Scientist: The target is a DUF3853 family protein from Flavobacteriales: MKKIDPQTPIWKLTVEEFLEIAKSLGLESRYEYGLKGLAKVLGCSVSKASEIKSTGILDEAIIQKGKIIIIDKQKVLELLAGK

The starting antibody Fv, with heavy (HC) and light (LC) chains each numbered sequentially: VH: QVQLQQSGAELVKPGASVKLSCKASGYTFTKYSIYWVKQRPGQGLEWIGEINPKTGETNFNEKFKSKATLTVDKSSSTAYMQLSSLTSEDSAVYYCTRMTDVEYWGQGTLVTVSA VL: DIQMTQSPASLSVSVGETVTITCRASENIGENLAWYQQKQGKSPQLLVYAADILADGVPSRFSGSGSGTQYSLKINSLQSEDFGSYYCQHYSPFSITFGGGTKLEIK

The two are predicted to dock like this:
Amino acid sequence: MKKIDPQTPIWKLTVEEFLEIAKSLGLESRYEYGLKGLAKVLGCSVSKASEIKSTGILDEAIIQKGKIIIIDKQKVLELLAGK
Amino acid sequence: QVQLQQSGAELVKPGASVKLSCKASGYTFTKYSIYWVKQRPGQGLEWIGEINPKTGETNFNEKFKSKATLTVDKSSSTAYMQLSSLTSEDSAVYYCTRMTDVEYWGQGTLVTVSA
Amino acid sequence: DIQMTQSPASLSVSVGETVTITCRASENIGENLAWYQQKQGKSPQLLVYAADILADGVPSRFSGSGSGTQYSLKINSLQSEDFGSYYCQHYSPFSITFGGGTKLEIK
Repeated sequence: MKKIDPQTPIWKLTVEEFLEIAKSLGLESRYEYGLKGLAKVLGCSVSKASEIKSTGILDEAIIQKGKIIIIDKQKVLELLAGK
Repeated sequence: QVQLQQSGAELVKPGASVKLSCKASGYTFTKYSIYWVKQRPGQGLEWIGEINPKTGETNFNEKFKSKATLTVDKSSSTAYMQLSSLTSEDSAVYYCTRMTDVEYWGQGTLVTVSA
Repeated sequence: DIQMTQSPASLSVSVGETVTITCRASENIGENLAWYQQKQGKSPQLLVYAADILADGVPSRFSGSGSGTQYSLKINSLQSEDFGSYYCQHYSPFSITFGGGTKLEIK
């Protein structure tokens, strides 16, 4: 496992490094990766997850750059709760 | 019905500059970056760079950093690419694209650099 | 920088055959790989992203696979509309790299 210098600014991290830090801090249960990760959180097919994402309802739970997609599971649950 | 509509073909002389446009419709323009891709006749695809329409921030392929300038006009939902100091190596089709999990491409703009 | 080596450069095949196109990355790219089809005179079209997710509307005879540094696009039961050029692409938050392409010709 690669160790990240704790003084490294967050904007210098790759996606892989971010996920490794989250894992080492016990935050891995909060985030999922890609449409497969979203489908897992929603309990549906990848195709259905893509459809739901396209509505924009989950935008606050999604960090996206191009095809790189990171899902905040806690925010997904909050948004689906209708608040 | 997301659409990226590119400007028409350009015939330009060496040493000149050209500014290409890419008008987006059917989605919130500031939500996704616009990418630019070059394809010379009979050749493969090359990434030129990208621009975030919300912030104006850019990332470039180092090869094109001094050649291309990317801008946006939020009010018209239009991205622009200016190519400077044109040579015959710049003769190509240029595409704009929204490269996401649901991806859309412009139709391409042919630029021909000829004496 | 990441290099993408795509093979073969060209391929001549008959309708109904199964085709495999490969792409090798110079380092582990974490399945951040897409496949594109480009028919002559047209814009590229996304076929696959995340190594194996089929884009919406793409026929099921197309499939992507691979991990680490080696990736493949497979076309089962080739149709006449499948001729054209195919490109792999590595994507990251900061850059895009295309493979050199594969020209797929009928016969």

All structures and binding outcomes here are computed predictions, not measurements.

What is expected from asparagine in place of HC Asp101 and glutamine in place of LC Tyr49?

Colleague: Binding is likely impaired. In CDR-H3, Asp101 forms a salt bridge with target Lys53 and contacts Gln64 and Ile69; neutral asparagine only hydrogen-bonds to Ser50 and Lys53. The framework glutamine loses tyrosine's packing against target Leu35. Either replacement could be responsible.

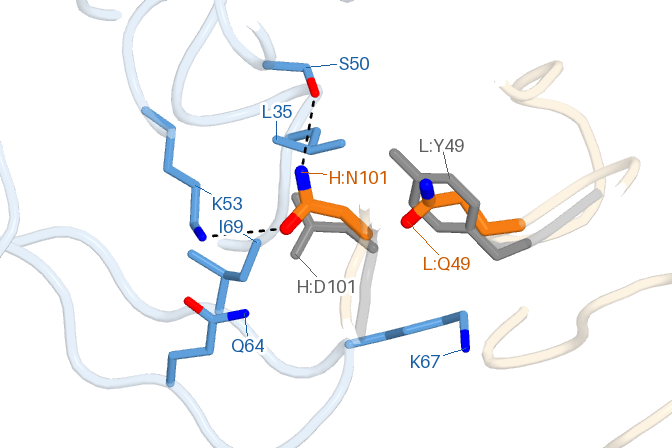
HC Asn101 and LC Gln49 near target Leu35, Lys53 and Lys67, with old side chains gray, new ones orange and target residues blue. Only one of the repeated predictions is pictured each time, with dashes for its possible hydrogen bonds; the text goes by what most predictions agree on, which may be fewer bonds.

Scientist: Does asparagine in place of LC Tyr91 weaken binding?

Colleague: Yes, it is predicted to. This CDR-L3 ring rests against target Lys67 and Ile68. Asparagine loses Ile68, and new hydrogen bonds to Lys67 apparently cannot compensate.

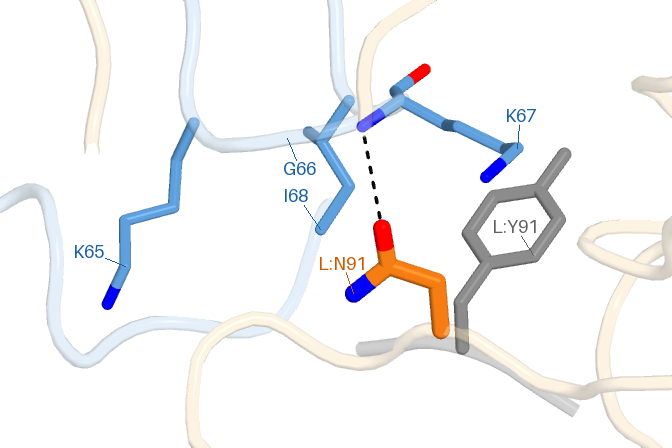
LC Asn91 beside target Lys67 and Ile68.

Scientist: What is the impact of tryptophan in place of LC Asp52 and glycine in place of LC Tyr91?

Colleague: Predicted binding strength falls sharply, with no reliable complex to inspect. Removing both the CDR-L2 salt bridge to target Lys36 and the ring against Ile68 plausibly costs too much.

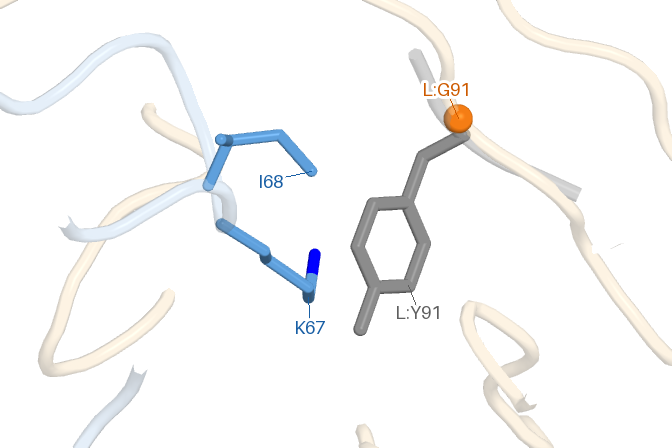
LC Gly91, overlaid on the incumbent's pose, near target Lys67 and Ile68.

Scientist: What do aspartate in place of HC Met99 and tyrosine in place of HC Asp101 do to the interaction?

Colleague: They are expected to loosen it greatly, and the binder's placement becomes uncertain. Met99 only grazes target Gly66 and Lys67, whereas Asp101 pairs with Lys53. Losing that pairing may matter, but the effects cannot be separated.

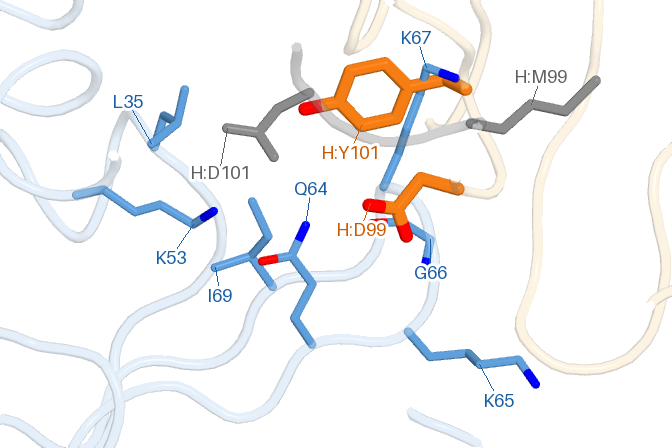
HC Asp99 and Tyr101, overlaid on the incumbent's pose, near target Lys53, Gly66 and Lys67.

Scientist: With tryptophan in place of HC Asp101 and phenylalanine in place of LC Ile53, is binding tighter or looser?

Colleague: Far looser, by prediction, with no dependable pose. Tryptophan removes the charge facing target Lys53, and phenylalanine may fit poorly where isoleucine meets target Lys36 and Val46.

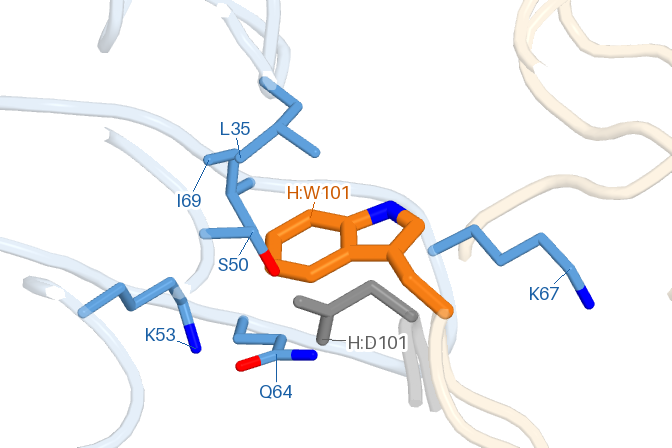
HC Trp101 near target Lys53, Gln64 and Ile69.

Scientist: What is expected from leucine in place of HC Val102?

Colleague: Binding is likely much impaired, and no convincing complex emerges. Val102 has no steady target contact, so the contacts don't explain this.

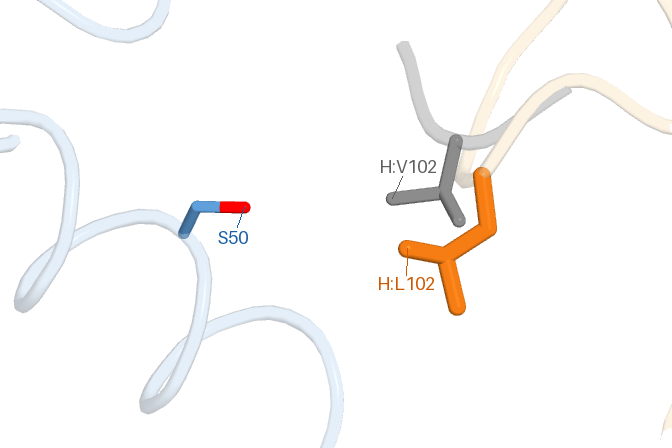
HC Leu102, overlaid on the incumbent's pose, near target Ser50.

Scientist: Do glutamate in place of HC Asp101 and lysine in place of HC Val102 make a weaker binder?

Colleague: No, a stronger one is predicted, and this candidate replaces the starting design as the incumbent. Glutamate keeps the bonds to target Lys53 and Gln64, and its longer chain lies against Leu35 and Lys53 instead of Ile69. Lysine adds a hydrogen bond to target Ser50 and packing against Ser54. Extra reach may help at either position.

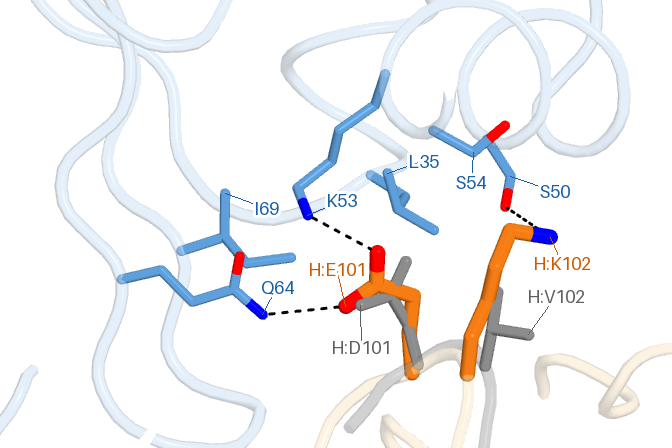
HC Glu101 and Lys102 near target Leu35, Ser50, Lys53 and Ser54.

Scientist: How does phenylalanine in place of LC Tyr91 affect binding strength?

Colleague: Computed strength is essentially unaffected, so tyrosine stays. Phenylalanine still covers target Lys67 and Ile68, suggesting that the ring matters more than its hydroxyl.

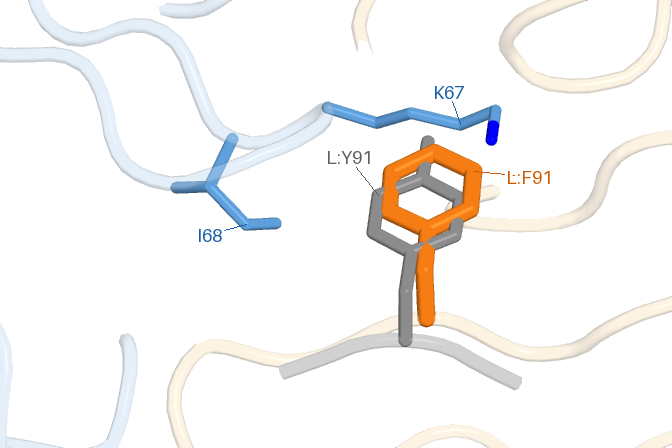
LC Phe91 beside target Lys67 and Ile68.

Scientist: What do serine in place of HC Thr55 and aspartate in place of HC Glu103 do?

Colleague: Nothing notable; the modelled interaction holds and the incumbent stays. Position 55, in CDR-H2, makes no lasting contact either way, and the shorter acid still pairs with target Lys67. HC Lys102 loses its contacts, perhaps offset by a new hydrogen bond from the HC Thr100 backbone to target Lys67.

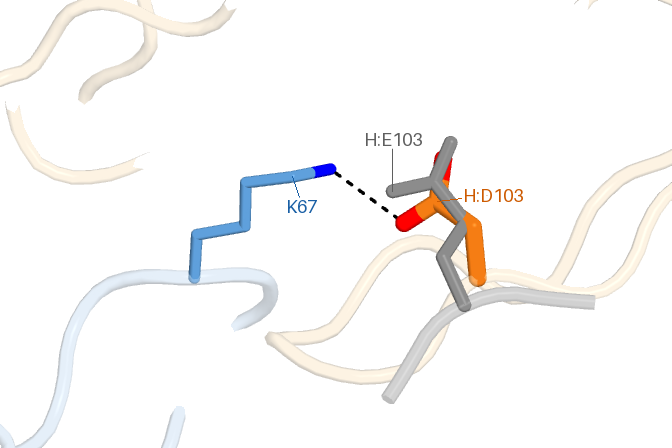
HC Asp103 beside target Lys67.

Scientist: With glycine in place of HC Met99 and tyrosine in place of HC Lys102, does the candidate bind more tightly or more loosely?

Colleague: Much more loosely, the prediction says, without a trustworthy pose. The lysine contacting target Ser50 and Ser54 is gone, and glycine may make CDR-H3 too flexible.

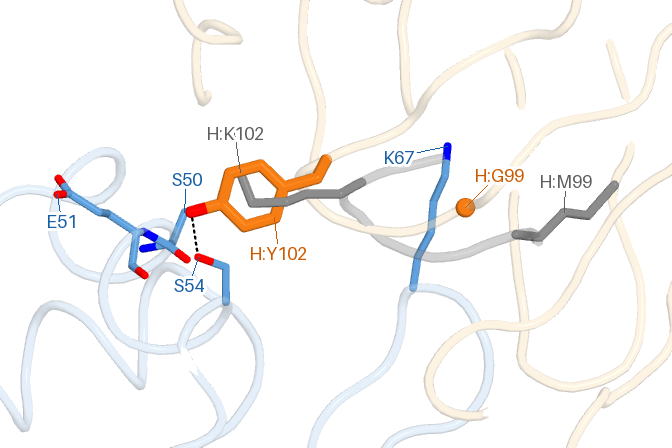
HC Gly99 and Tyr102 near target Ser50, Ser54 and Lys67.

Scientist: What is expected from tyrosine in place of HC Glu101?

Colleague: Binding is likely impaired. Tyrosine contacts target Leu35, Lys67 and Ile69 but gives up the bonds to Lys53 and Gln64, while HC Lys102 also disengages. Packing seems a poor substitute for the acid.

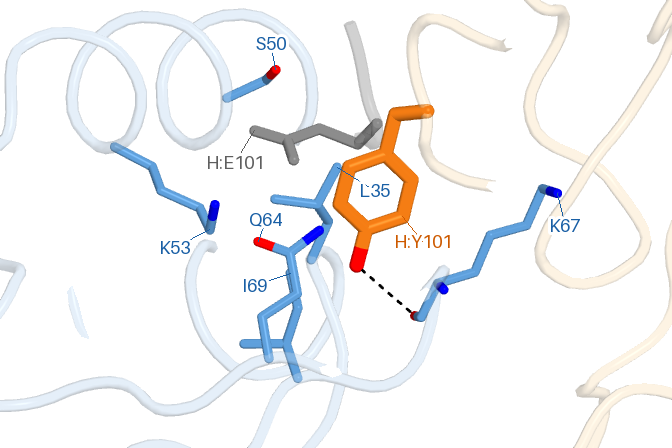
HC Tyr101 near target Leu35, Lys53, Lys67 and Ile69.

Scientist: Does tryptophan in place of HC Thr100 weaken binding?

Colleague: Yes, predicted binding is far weaker, with no clear docking arrangement. Threonine just brushes target Gln64, Gly66 and Lys67, so there may be no room for a large ring.

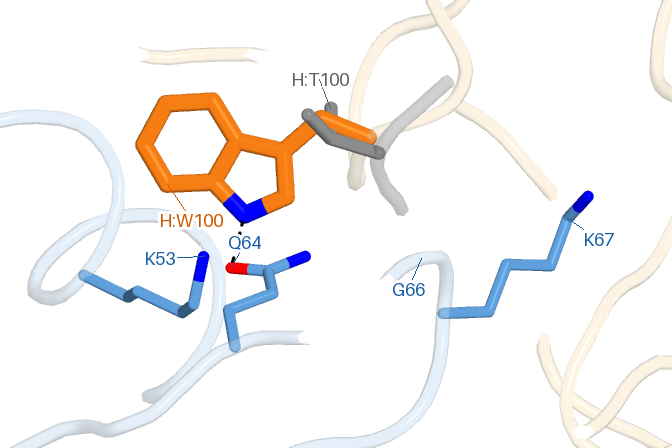
HC Trp100 near target Gln64, Gly66 and Lys67.

Scientist: What is the impact of arginine in place of HC Tyr35 and phenylalanine in place of LC Tyr91?

Colleague: Computed binding strength drops steeply, leaving the pose unresolved. Phenylalanine alone is tolerated, which points to arginine. In CDR-H1, Tyr35 lightly touches target Lys65 and Gly66, and a positive charge may be repelled there.

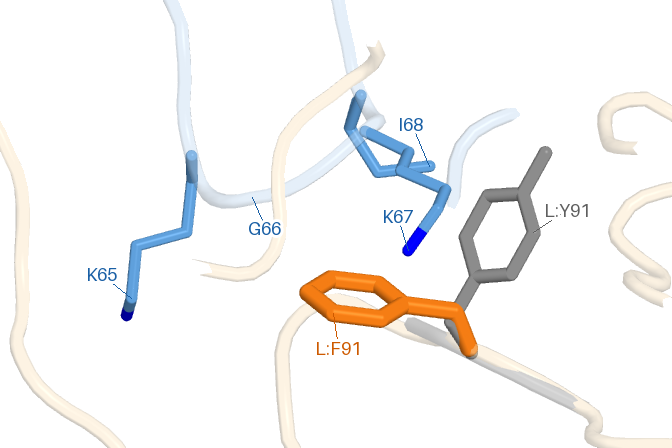
LC Phe91, overlaid on the incumbent's pose, near target Lys65, Lys67 and Ile68.

Scientist: What does histidine in place of LC Phe94 do to the interaction?

Colleague: It tightens the modelled interaction and is carried forward. This CDR-L3 position trades packing against target Trp11 for packing against Lys12 and a hydrogen bond to its backbone, which phenylalanine's ring cannot make. LC Asn32 also regains a hydrogen bond to target Tyr33. Both bonds may contribute.

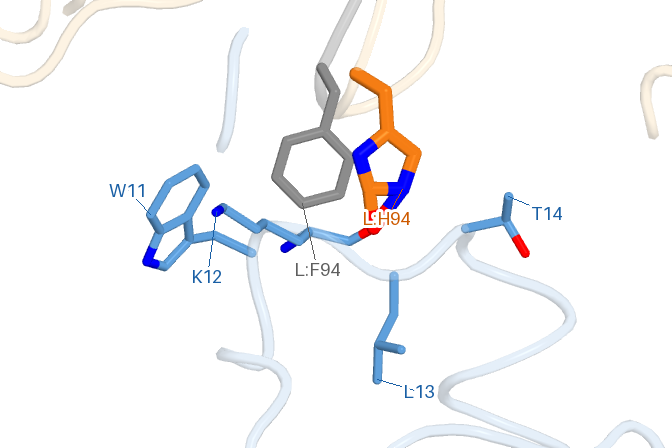
LC His94 near target Trp11 and Lys12.

Scientist: With glycine in place of HC Ser33 and phenylalanine in place of LC Tyr49, is binding tighter or looser?

Colleague: Tighter, by prediction, so both join the incumbent. Glycine loses serine's marginal contact with target Lys65, and phenylalanine keeps tyrosine's packing against target Leu35 and Lys67. These contacts leave the gain unexplained.

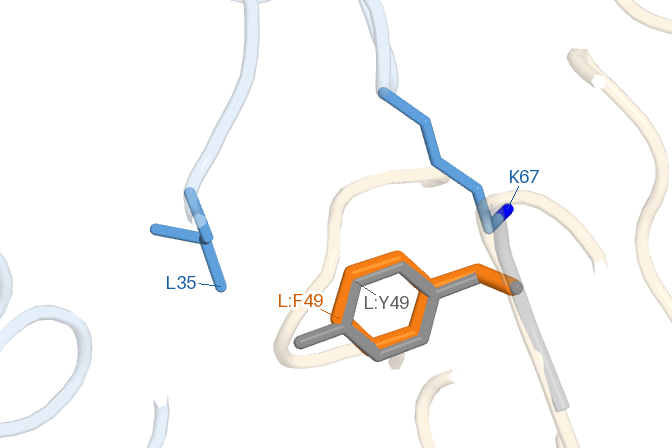
LC Phe49 beside target Leu35 and Lys67.

Scientist: Which design is best overall?

Colleague: That candidate, carrying HC Gly33, Glu101 and Lys102 with LC Phe49 and His94. Its interface is confidently modelled, and it is predicted to bind far better than the start: VH: QVQLQQSGAELVKPGASVKLSCKASGYTFTKYGIYWVKQRPGQGLEWIGEINPKTGETNFNEKFKSKATLTVDKSSSTAYMQLSSLTSEDSAVYYCTRMTEKEYWGQGTLVTVSA VL: DIQMTQSPASLSVSVGETVTITCRASENIGENLAWYQQKQGKSPQLLVFAADILADGVPSRFSGSGSGTQYSLKINSLQSEDFGSYYCQHYSPHSITFGGGTKLEIK

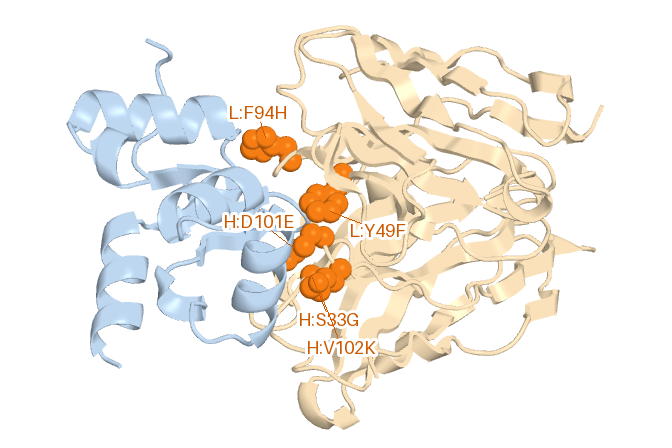
The final complex, with the target pale blue, the binder pale orange and replaced side chains as orange spheres.

Scientist: What does this target want from a binder?

Colleague: The predictions favor acids facing its lysines: HC Glu101 for target Lys53, HC Glu50 for Lys65, either acid at HC 103 for Lys67, and LC Asp52 for Lys36. Conversely, HC Lys31 pairs with target Asp59.

They also favor aromatic rings at LC 49 and 91 around target Lys67, histidine at LC 94 for the target's Lys12 backbone, and HC Lys102 alongside Glu101.

They argue against losing the acid at HC 101 or the ring at LC 91, against tryptophan at HC 100 or leucine at HC 102, and probably against arginine at HC 35. Even positions with little target contact can be costly to change.